# Designing a minibinder for a DUF6299 domain-containing protein

The target is a DUF6299 domain-containing protein: MSSRPALATAAGATLLLLAAGPAAPAEPYETVSVDPTGRVAADGAVTLSGTYRCTGGTGPVFVSSSVGQGSPTVKHGIGGTRAVCDGMDHRWENTGKPTPGHLKPGAARGEATLMELRPEGGLPLPRFHAAQQQDITLTEG

The starting binder: QSFSEKELIELIEQYMFVLEKLEGMIENAEESEDPEDREEYQKLYDKAKSALEILLRELAELEAEEDQ

Folding the sequences together gives this model.
């Protein structure tokens, strides 16, 4: 009758789903970029920046960003900015202070995502308008 | 139940990603972000977490129904 105990052990498959990154489907002309240079201040605050372009949407859209150094699986969230999705190019700039001591001047990987949280039946249904991962350099400042 | 198993897994995946991004945005908002944005991010986080819990329950129920 029940053959599902083996599917319960598919916790590993669930973990694989967690590791499935933001392969966001983008509208043909929607983009987001991360500038090749970011800043890390003496107090540990990190600033990332870039450009974006988006259209449409029925809910708020955000430029979310993150950065990591060393391990490819470790990312630190660096703020978020509300996007203006009017079909025109805009710049974004996010500043945040991740856990002290984890980010230093030097090579890093930055990431930006245009993420909409569309209200659907009272739930914030996600739509991903664009995403980019970029090798960047953090400079002291 | 309006979603297939594949659709549920995809939505769960998306909400887990959303929660990760919102958590990072909340964590760093007080350093250089507009304080009003932190409150908005927290509200969205709470709603997305609730959505995820609903979807996980639906997936578990769908998996149980496929056992005969």
């Amino acid at each position: 009758m029940s053959s599902r105990p083996a599917l319960a052990t598919a916790a590993g498959a669930t973990l694989l789903l967690l590791a499935a990154g933001p392969a966001a489907p983008a509208e043909p002309y929607e983009t987001v970029s991360v500038d090749p240079t970011g800043r890390v201040a003496a107090d540990g605050a990190v600033t990332l920046s870039g450009t974006y372009r988006c259209t449409g949407g029925t809910g708020p859209v955000f430029v979310s960003s993150s950065v990591g150094q060393g391990s490819p699986t470790v990312k630190h969230g660096i703020g978020g900015t509300r996007a203006v999705c009017d079909g025109m190019d805009h710049r974004w700039e996010n500043t945040g202070k991740p856990t002290p001591g984890h980010l230093k001047p030097g090579a890093a990987r930055g990431e930006a995502t245009l993420m909409e949280l569309r209200p659907e039946g009272g739930l914030p249904l996600p739509r991903f308008h664009a995403a980019q991962q970029q090798d960047i350099t953090l400079t002291e400042g | 139940q309006s979603f297939s198993e594949k659709e549920l897994i995809e939505l769960i995946e998306q909400y887990m990603f959303v929660l990760e991004k919102l958590e990072g945005m909340i964590e760093n908002a007080e350093e250089s972000e507009d304080p009003e944005d932190r409150e908005e991010y927290q509200k969205l986080y709470d709603k997305a977490k609730s959505a995820l819990e609903i979807l996980l329950r639906e997936l578990a129920e769908l998996e149980a129904e496929e056992d005969q």

Every structure and binding outcome here is a prediction from computer models of the complex, and none has been measured.

## F17R/K47R

Would you expect F17R/K47R to loosen the starting binder's hold on the target? Yes, the predicted hold loosens. Originally, binder Phe17 in helix 1 rests against target Pro22 and Phe128, while Lys47 in helix 2 leans on target Pro124. The mutant cannot be placed reliably. A charged arginine may be a poor substitute for a ring among nonpolar neighbors, though either mutation could be responsible.

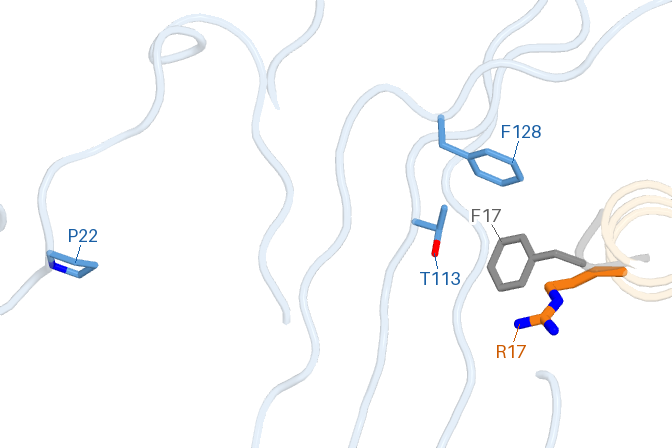
F17R near target Pro22, Thr113 and Phe128, with the old side chain gray, the new one orange and target residues blue. Each close-up shows one of several predicted models, with close polar atoms joined by dashes; the description keeps to bonds found in a majority of the models.

## Q14V/Y15W

Does the binder bind better with Q14V/Y15W? No, it is predicted to bind worse. In helix 1, Gln14 grazes target Pro126, and Tyr15 lies against target Pro124 and Pro126, hydrogen bonding to the Pro124 backbone. Tryptophan's larger ring may not fit there, but the mutant's position is too uncertain to tell.

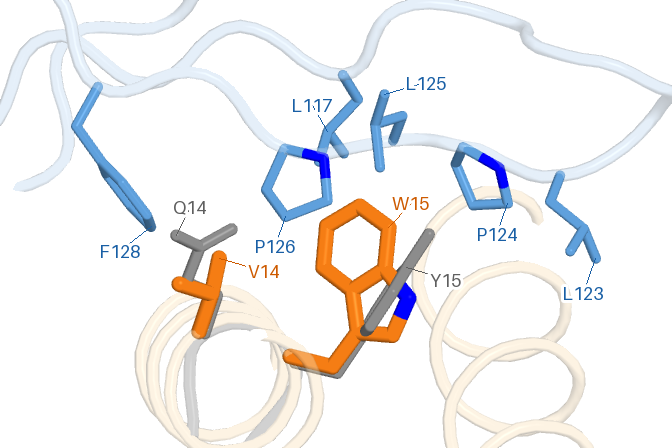
Q14V/Y15W overlaid on the earlier pose, beside target Pro124, Leu125 and Pro126.

## F17S/E40M

In short, what is the expected effect of F17S/E40M? It should diminish binding. Serine removes the ring that meets target Pro22 and Phe128, and uncharged methionine cannot keep the salt bridge from Glu40, in helix 2, to target Arg82. Either loss could explain why no dependable binding position emerges.

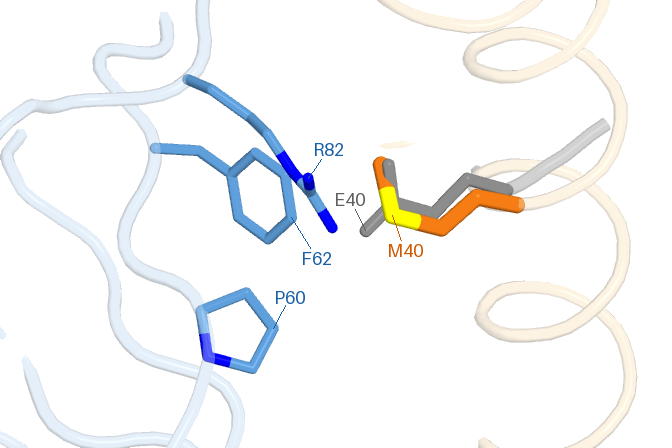
E40M near target Pro60, Phe62 and Arg82.

## K21H

Does K21H help, hurt or make no difference? It helps predicted binding, and this mutant becomes the working design. Lys21 in helix 1 touches target Ser64 and Met115, hydrogen bonds to Ser66 and forms a salt bridge with Glu111. His21 instead sits against target Ser64 and Ser65, the binder shifts, and its Gln14 settles onto target Pro126.

The gain belongs to this single mutation, despite the lost salt bridge. A compact polar ring may suit these small serines better than a long, flexible lysine.

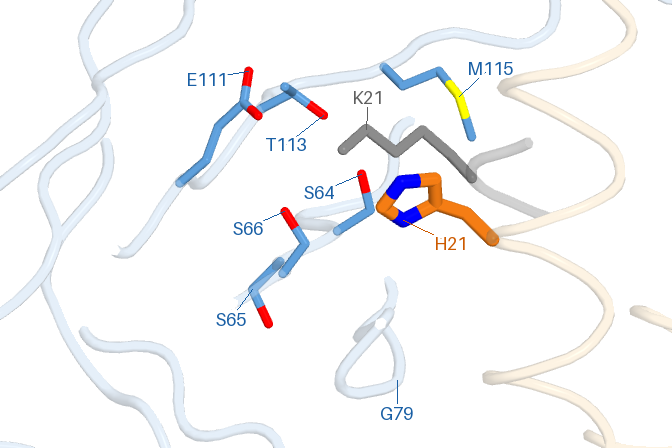
K21H among target Ser64, Ser65, Ser66, Glu111 and Met115.

## Y15E/F17Y/E31A

Would you expect Y15E/F17Y/E31A to weaken the working design's grip? Yes, the modeled grip weakens. Glu15 touches target Leu125, giving up tyrosine's hydrogen bond and its contacts with target Pro124 and Pro126. Tyr17 keeps phenylalanine's target partners, Met115 and Phe128, and binder position 31 has no lasting contact either way.

The binder shifts, bringing its Leu11 onto target Leu125 and its Leu22 onto target Leu117. Even so, putting a charge beside this nonpolar strand is a plausible cause of the decline.

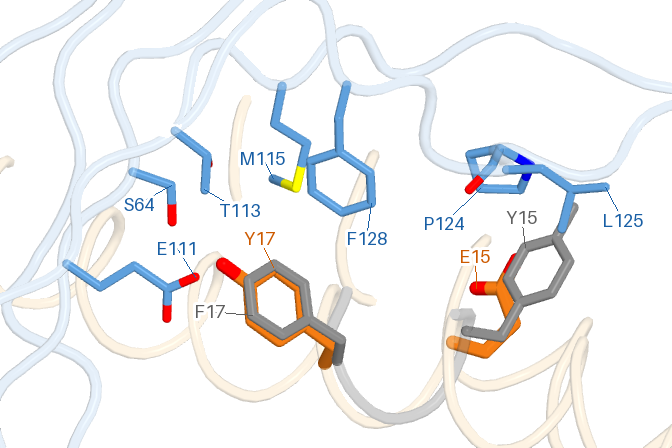
Y15E/F17Y near target Met115, Pro124, Leu125 and Phe128.

## Y15M/K47M/A51I

Is binding better with Y15M/K47M/A51I? No, it is predicted to be far worse. All three positions face one target strand: binder Tyr15 and Lys47 meet its Pro124, and binder Ala51 its Leu123. The replacements are all hydrophobic, yet the mutant finds no convincing placement. Shape probably matters too, since methionine lacks a flat ring and isoleucine needs more room than alanine.

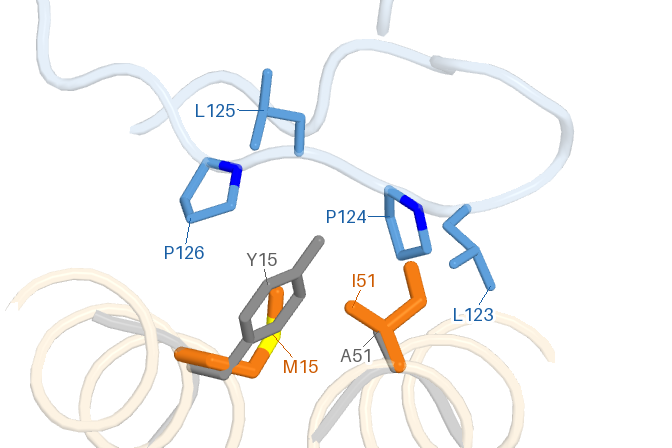
Y15M/A51I overlaid on the earlier pose, along target Leu123 to Pro126.

## Q1L/Y41F/L55I

Briefly, what should Q1L/Y41F/L55I do to binding? It is expected to enhance it, and all three mutations carry forward. At the binder's N-terminus, Leu1 reaches target Gly121, where glutamine had no stable contact. In helix 2, Phe41 keeps tyrosine's contact with target Phe62, and Ile55 newly brushes target Leu123.

As the pose shifts, binder Ala51 moves from target Leu123 to Pro124, from which binder Lys47 draws back. Added nonpolar contact may help, but no mutation can be credited alone.

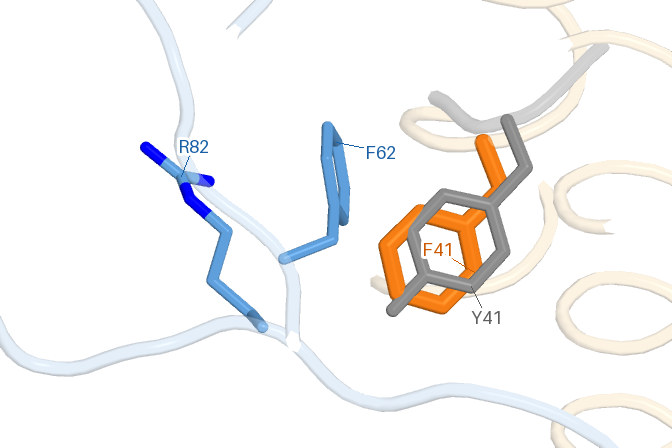
Y41F beside target Phe62 and Arg82.

## L1V/L22S/A48I

How would you rate L1V/L22S/A48I: helpful, harmful or neutral? Very harmful to predicted binding. In the working design, Leu1 meets target Gly121, Leu22 in helix 1 skims target Leu117, and Ala48 in helix 2 skims target Pro124. The mutant's pose is unresolved. Serine may strip away useful nonpolar bulk, while isoleucine may crowd a tight space.

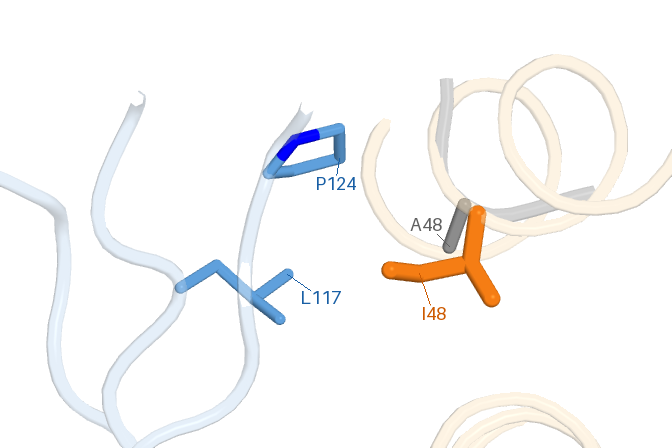
A48I near target Leu117 and Pro124.

## M25Y/E40D/F41Q

Would you expect M25Y/E40D/F41Q to loosen the hold? Yes, the computed hold is much looser. Met25 in helix 1 touches target Phe62 and Gly80, whereas Tyr25 lies over target Gly79 and Gly80. Asp40, shorter than glutamate, loses the salt bridge to target Arg82, and polar Gln41 only grazes the Phe62 ring that binder Phe41 rested against. Uncovering that ring while losing the salt bridge probably accounts for the drop.

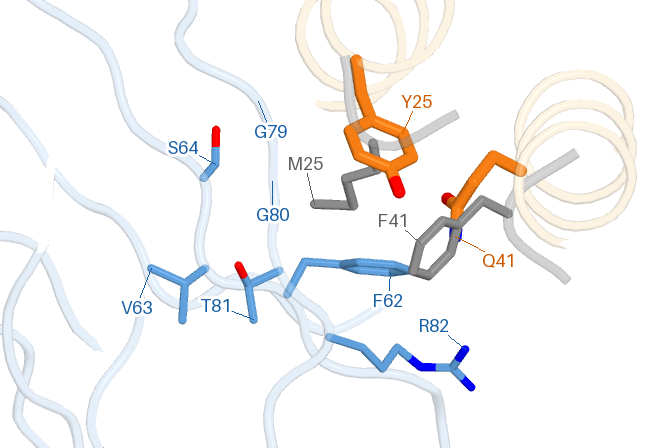
M25Y/F41Q around target Phe62, Gly79, Gly80 and Arg82.

## F17L/L22A/M25E

Does F17L/L22A/M25E make a better binder? No, a far worse one by prediction, with no trustworthy pose. All three mutations lie in helix 1. Leucine replaces the ring against target Thr113, Met115 and Phe128, alanine shortens the side chain near target Leu117, and glutamate puts a charge where methionine met target Phe62 and Gly80. Together they likely erode the helix's hydrophobic face.

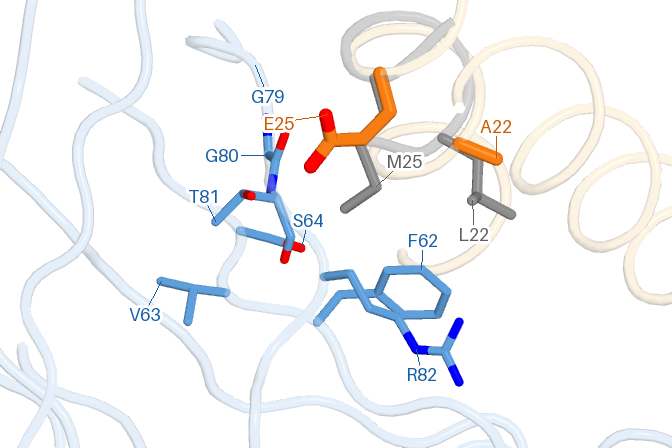
L22A/M25E overlaid on the earlier pose, near target Phe62, Ser64 and Gly80.

## K47A/A60P/E66N

What effect is expected from K47A/A60P/E66N? A large loss of binding. Binder position 47 only brushes target Pro124, whether lysine or alanine, and binder positions 60 and 66 make no steady contact. The binder even gains contacts, from Leu11, Tyr15 and Met25 to target Pro126, Leu125 and Gly79 respectively.

The contacts do not explain this result. Proline, which cannot donate a backbone hydrogen bond, may disrupt helix 2.

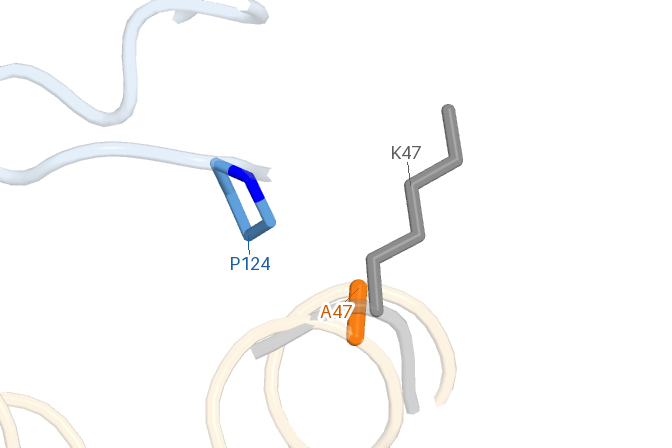
K47A beside target Pro124.

## L1I/Q14K/V18S

Is L1I/Q14K/V18S a help, a hindrance or neither? A severe hindrance to modeled binding. Ile1 loses leucine's contact with target Gly121, while Lys14 keeps glutamine's contacts with target Pro126 and Phe128. Val18, in the middle of helix 1, nestles among target Met115, Leu117 and Pro126, but Ser18 reaches only Met115. A small polar group in this greasy hollow is the likeliest cause, though it is not tested alone.

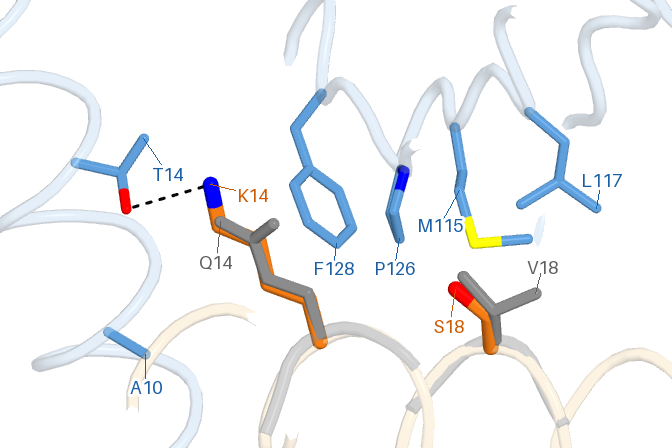
Q14K/V18S near target Met115, Leu117, Pro126 and Phe128, with the old binder overlaid on the new pose.

## L1A/L22G

Would you expect the hold to slacken with L1A/L22G? Yes, it is predicted to slacken sharply, leaving the binder's position uncertain. The mutations trim the leucine touching target Gly121 and remove the side chain near target Leu117. Glycine also tends to destabilize helices, so position 22 may matter for the binder's own fold more than its light contact suggests.

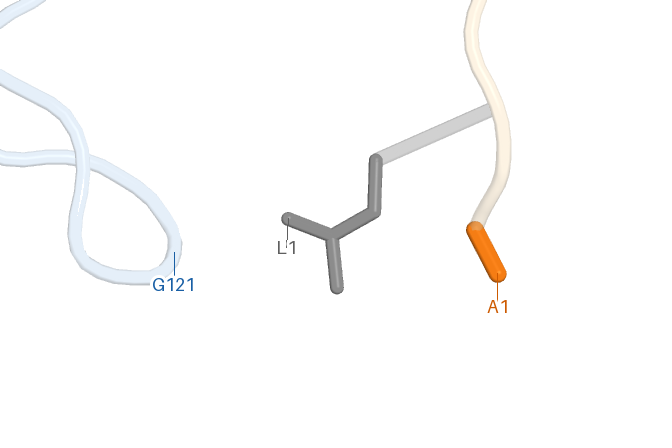
L1A near target Gly121, overlaid on the earlier pose.

## E27K/L44A

Does the binder bind better with E27K/L44A? Yes, better in the model, and both mutations join the working design. Position 27 in helix 1 has no regular target partner before or after. Leu44 in helix 2 touches target Pro60, Phe62 and Leu117, while Ala44 retains only Phe62.

The binder shifts, with its Glu40 now lying against target Arg82 and its Ala48 against target Leu117. A smaller side chain may let helix 2 seat more comfortably, although the charge reversal could also contribute.

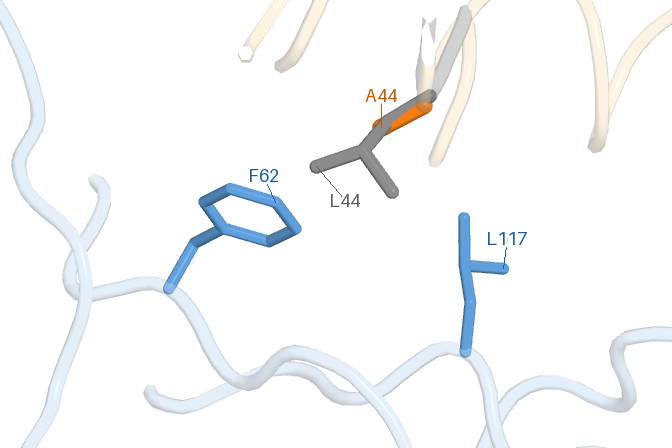
L44A near target Phe62 and Leu117, with the old binder overlaid on the new pose.

## E33K/K43S/L56K

What is the short forecast for E33K/K43S/L56K? Binding is expected to improve, and the working design takes all three mutations. Neither position 33, in the loop between the helices, nor positions 43 and 56, in helix 2, contact the target consistently before or after. Elsewhere, binder Phe3 comes to rest on target Leu125. Any benefit is probably indirect, and the contacts do not reveal its source.

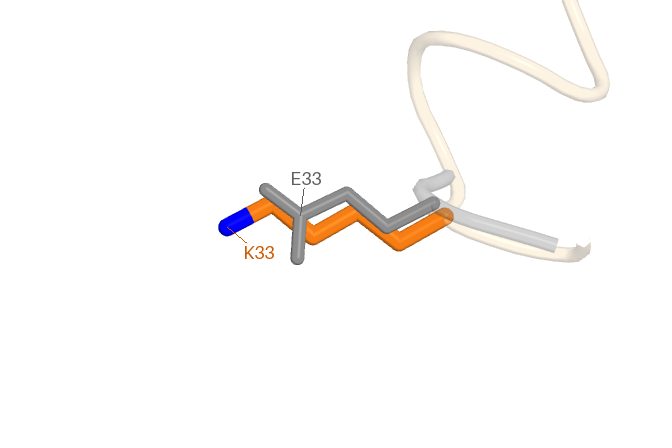
E33K, with no target residue close enough to draw and the old binder overlaid on the new pose.

## D37K

How does D37K rate: helpful, harmful or neutral? Helpful to predicted binding, so it stays in the working design. Asp37, early in helix 2, has no settled target contact. Lys37 lightly touches target Gly80 and Thr81, and binder Glu40 gains contact with target Phe62. No new salt bridge to the target appears, so lysine's reach, or its effect on neighboring binder residues, may explain the gain.

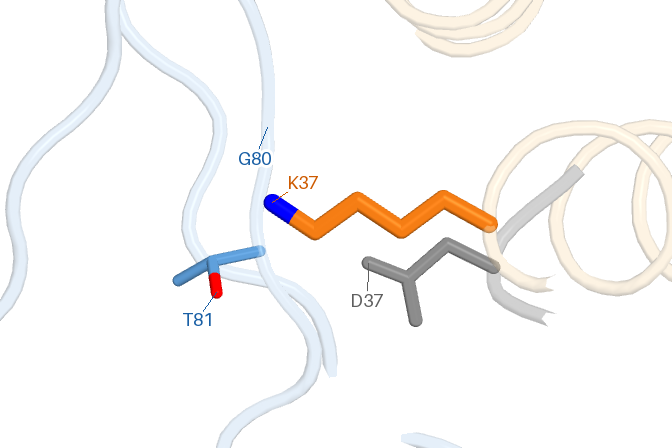
D37K beside target Gly80 and Thr81.

## Y15F/G24V/I54T

Would you expect Y15F/G24V/I54T to loosen the hold? No, the predicted hold is about the same, and the working design stays as it is. Phe15 loses tyrosine's hydrogen bond to target Pro124 but lies against target Leu125 and Pro126. Val24 in helix 1 adds a contact with target Gly77, and Thr54 in helix 2 meets target Leu123 more fully than isoleucine did.

Binder Met25 replaces Asn28 against target Gly79, binder Lys27 hydrogen bonds to the target's Lys97 backbone, and binder Glu40 leaves target Phe62. Gains and losses may cancel, or the ring at position 15 may matter more than its hydroxyl.

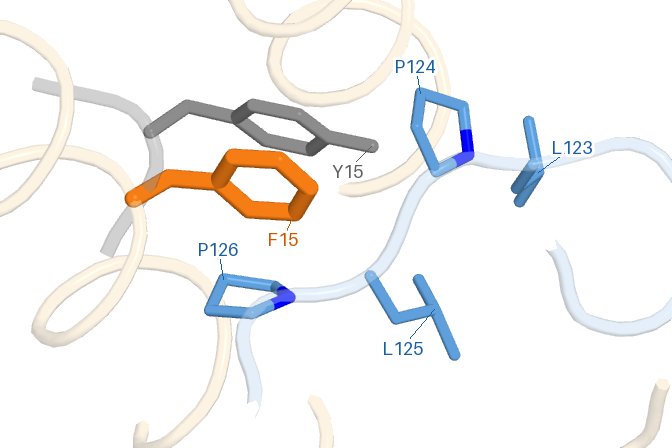
Y15F along target Leu123, Pro124, Leu125 and Pro126.

## F17A/L22M/E40R

Is binding any better with F17A/L22M/E40R? No, it is computed to be much worse, with no reliable pose. Alanine removes the ring against target Thr113 and Phe128, and methionine replaces a leucine that now meets target Phe62 and Met115. Arginine at position 40 would trade the salt bridge with target Arg82 for likely repulsion. Their separate effects remain unknown.

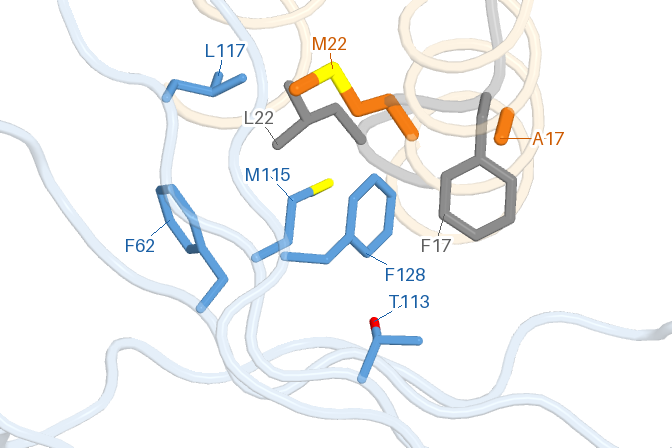
F17A/L22M near target Phe62, Thr113, Met115 and Phe128.

## What the predictions favor

The best design is the one reached with D37K. Its interface is modeled with confidence, and it is predicted to bind far better than the start.

Its sequence: LSFSEKELIELIEQYMFVLEHLEGMIKNAEESKDPEKREEFQSAYDKAKSALEIIKRELAELEAEEDQ

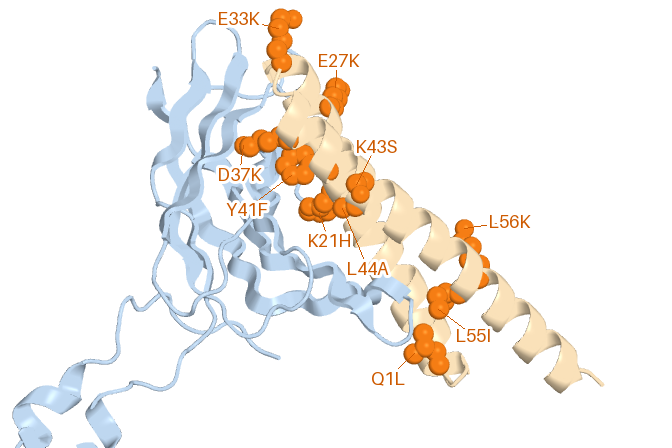
The final complex, with the target pale blue, the binder pale orange and side chains that differ from the start as orange spheres.

Against this target, the predictions favor a shaped, mostly nonpolar face on helix 1. That means tyrosine or perhaps phenylalanine at 15 along target Pro124 to Pro126, phenylalanine at 17 against target Phe128, and valine at 18 among target Met115, Leu117 and Pro126. Leu22 and Met25 add hydrophobic contact with target Met115, and His21, which now hydrogen bonds to target Ser64, is preferred over lysine.

On helix 2, they favor Phe41 against target Phe62, Glu40 paired with target Arg82, lysine over aspartate at 37, and small alanines at 44, 48 and 51. Binder Leu1 and Phe3 extend the interface to target Gly121 and Leu125.

They argue against charged or small polar residues on the hydrophobic face, shrinking Leu22, replacing Glu40, enlarging Ala48 or Ala51, and putting proline within a helix. Only K21H and D37K are tested alone, so the other preferences are inferred from contacts and from mutations made together.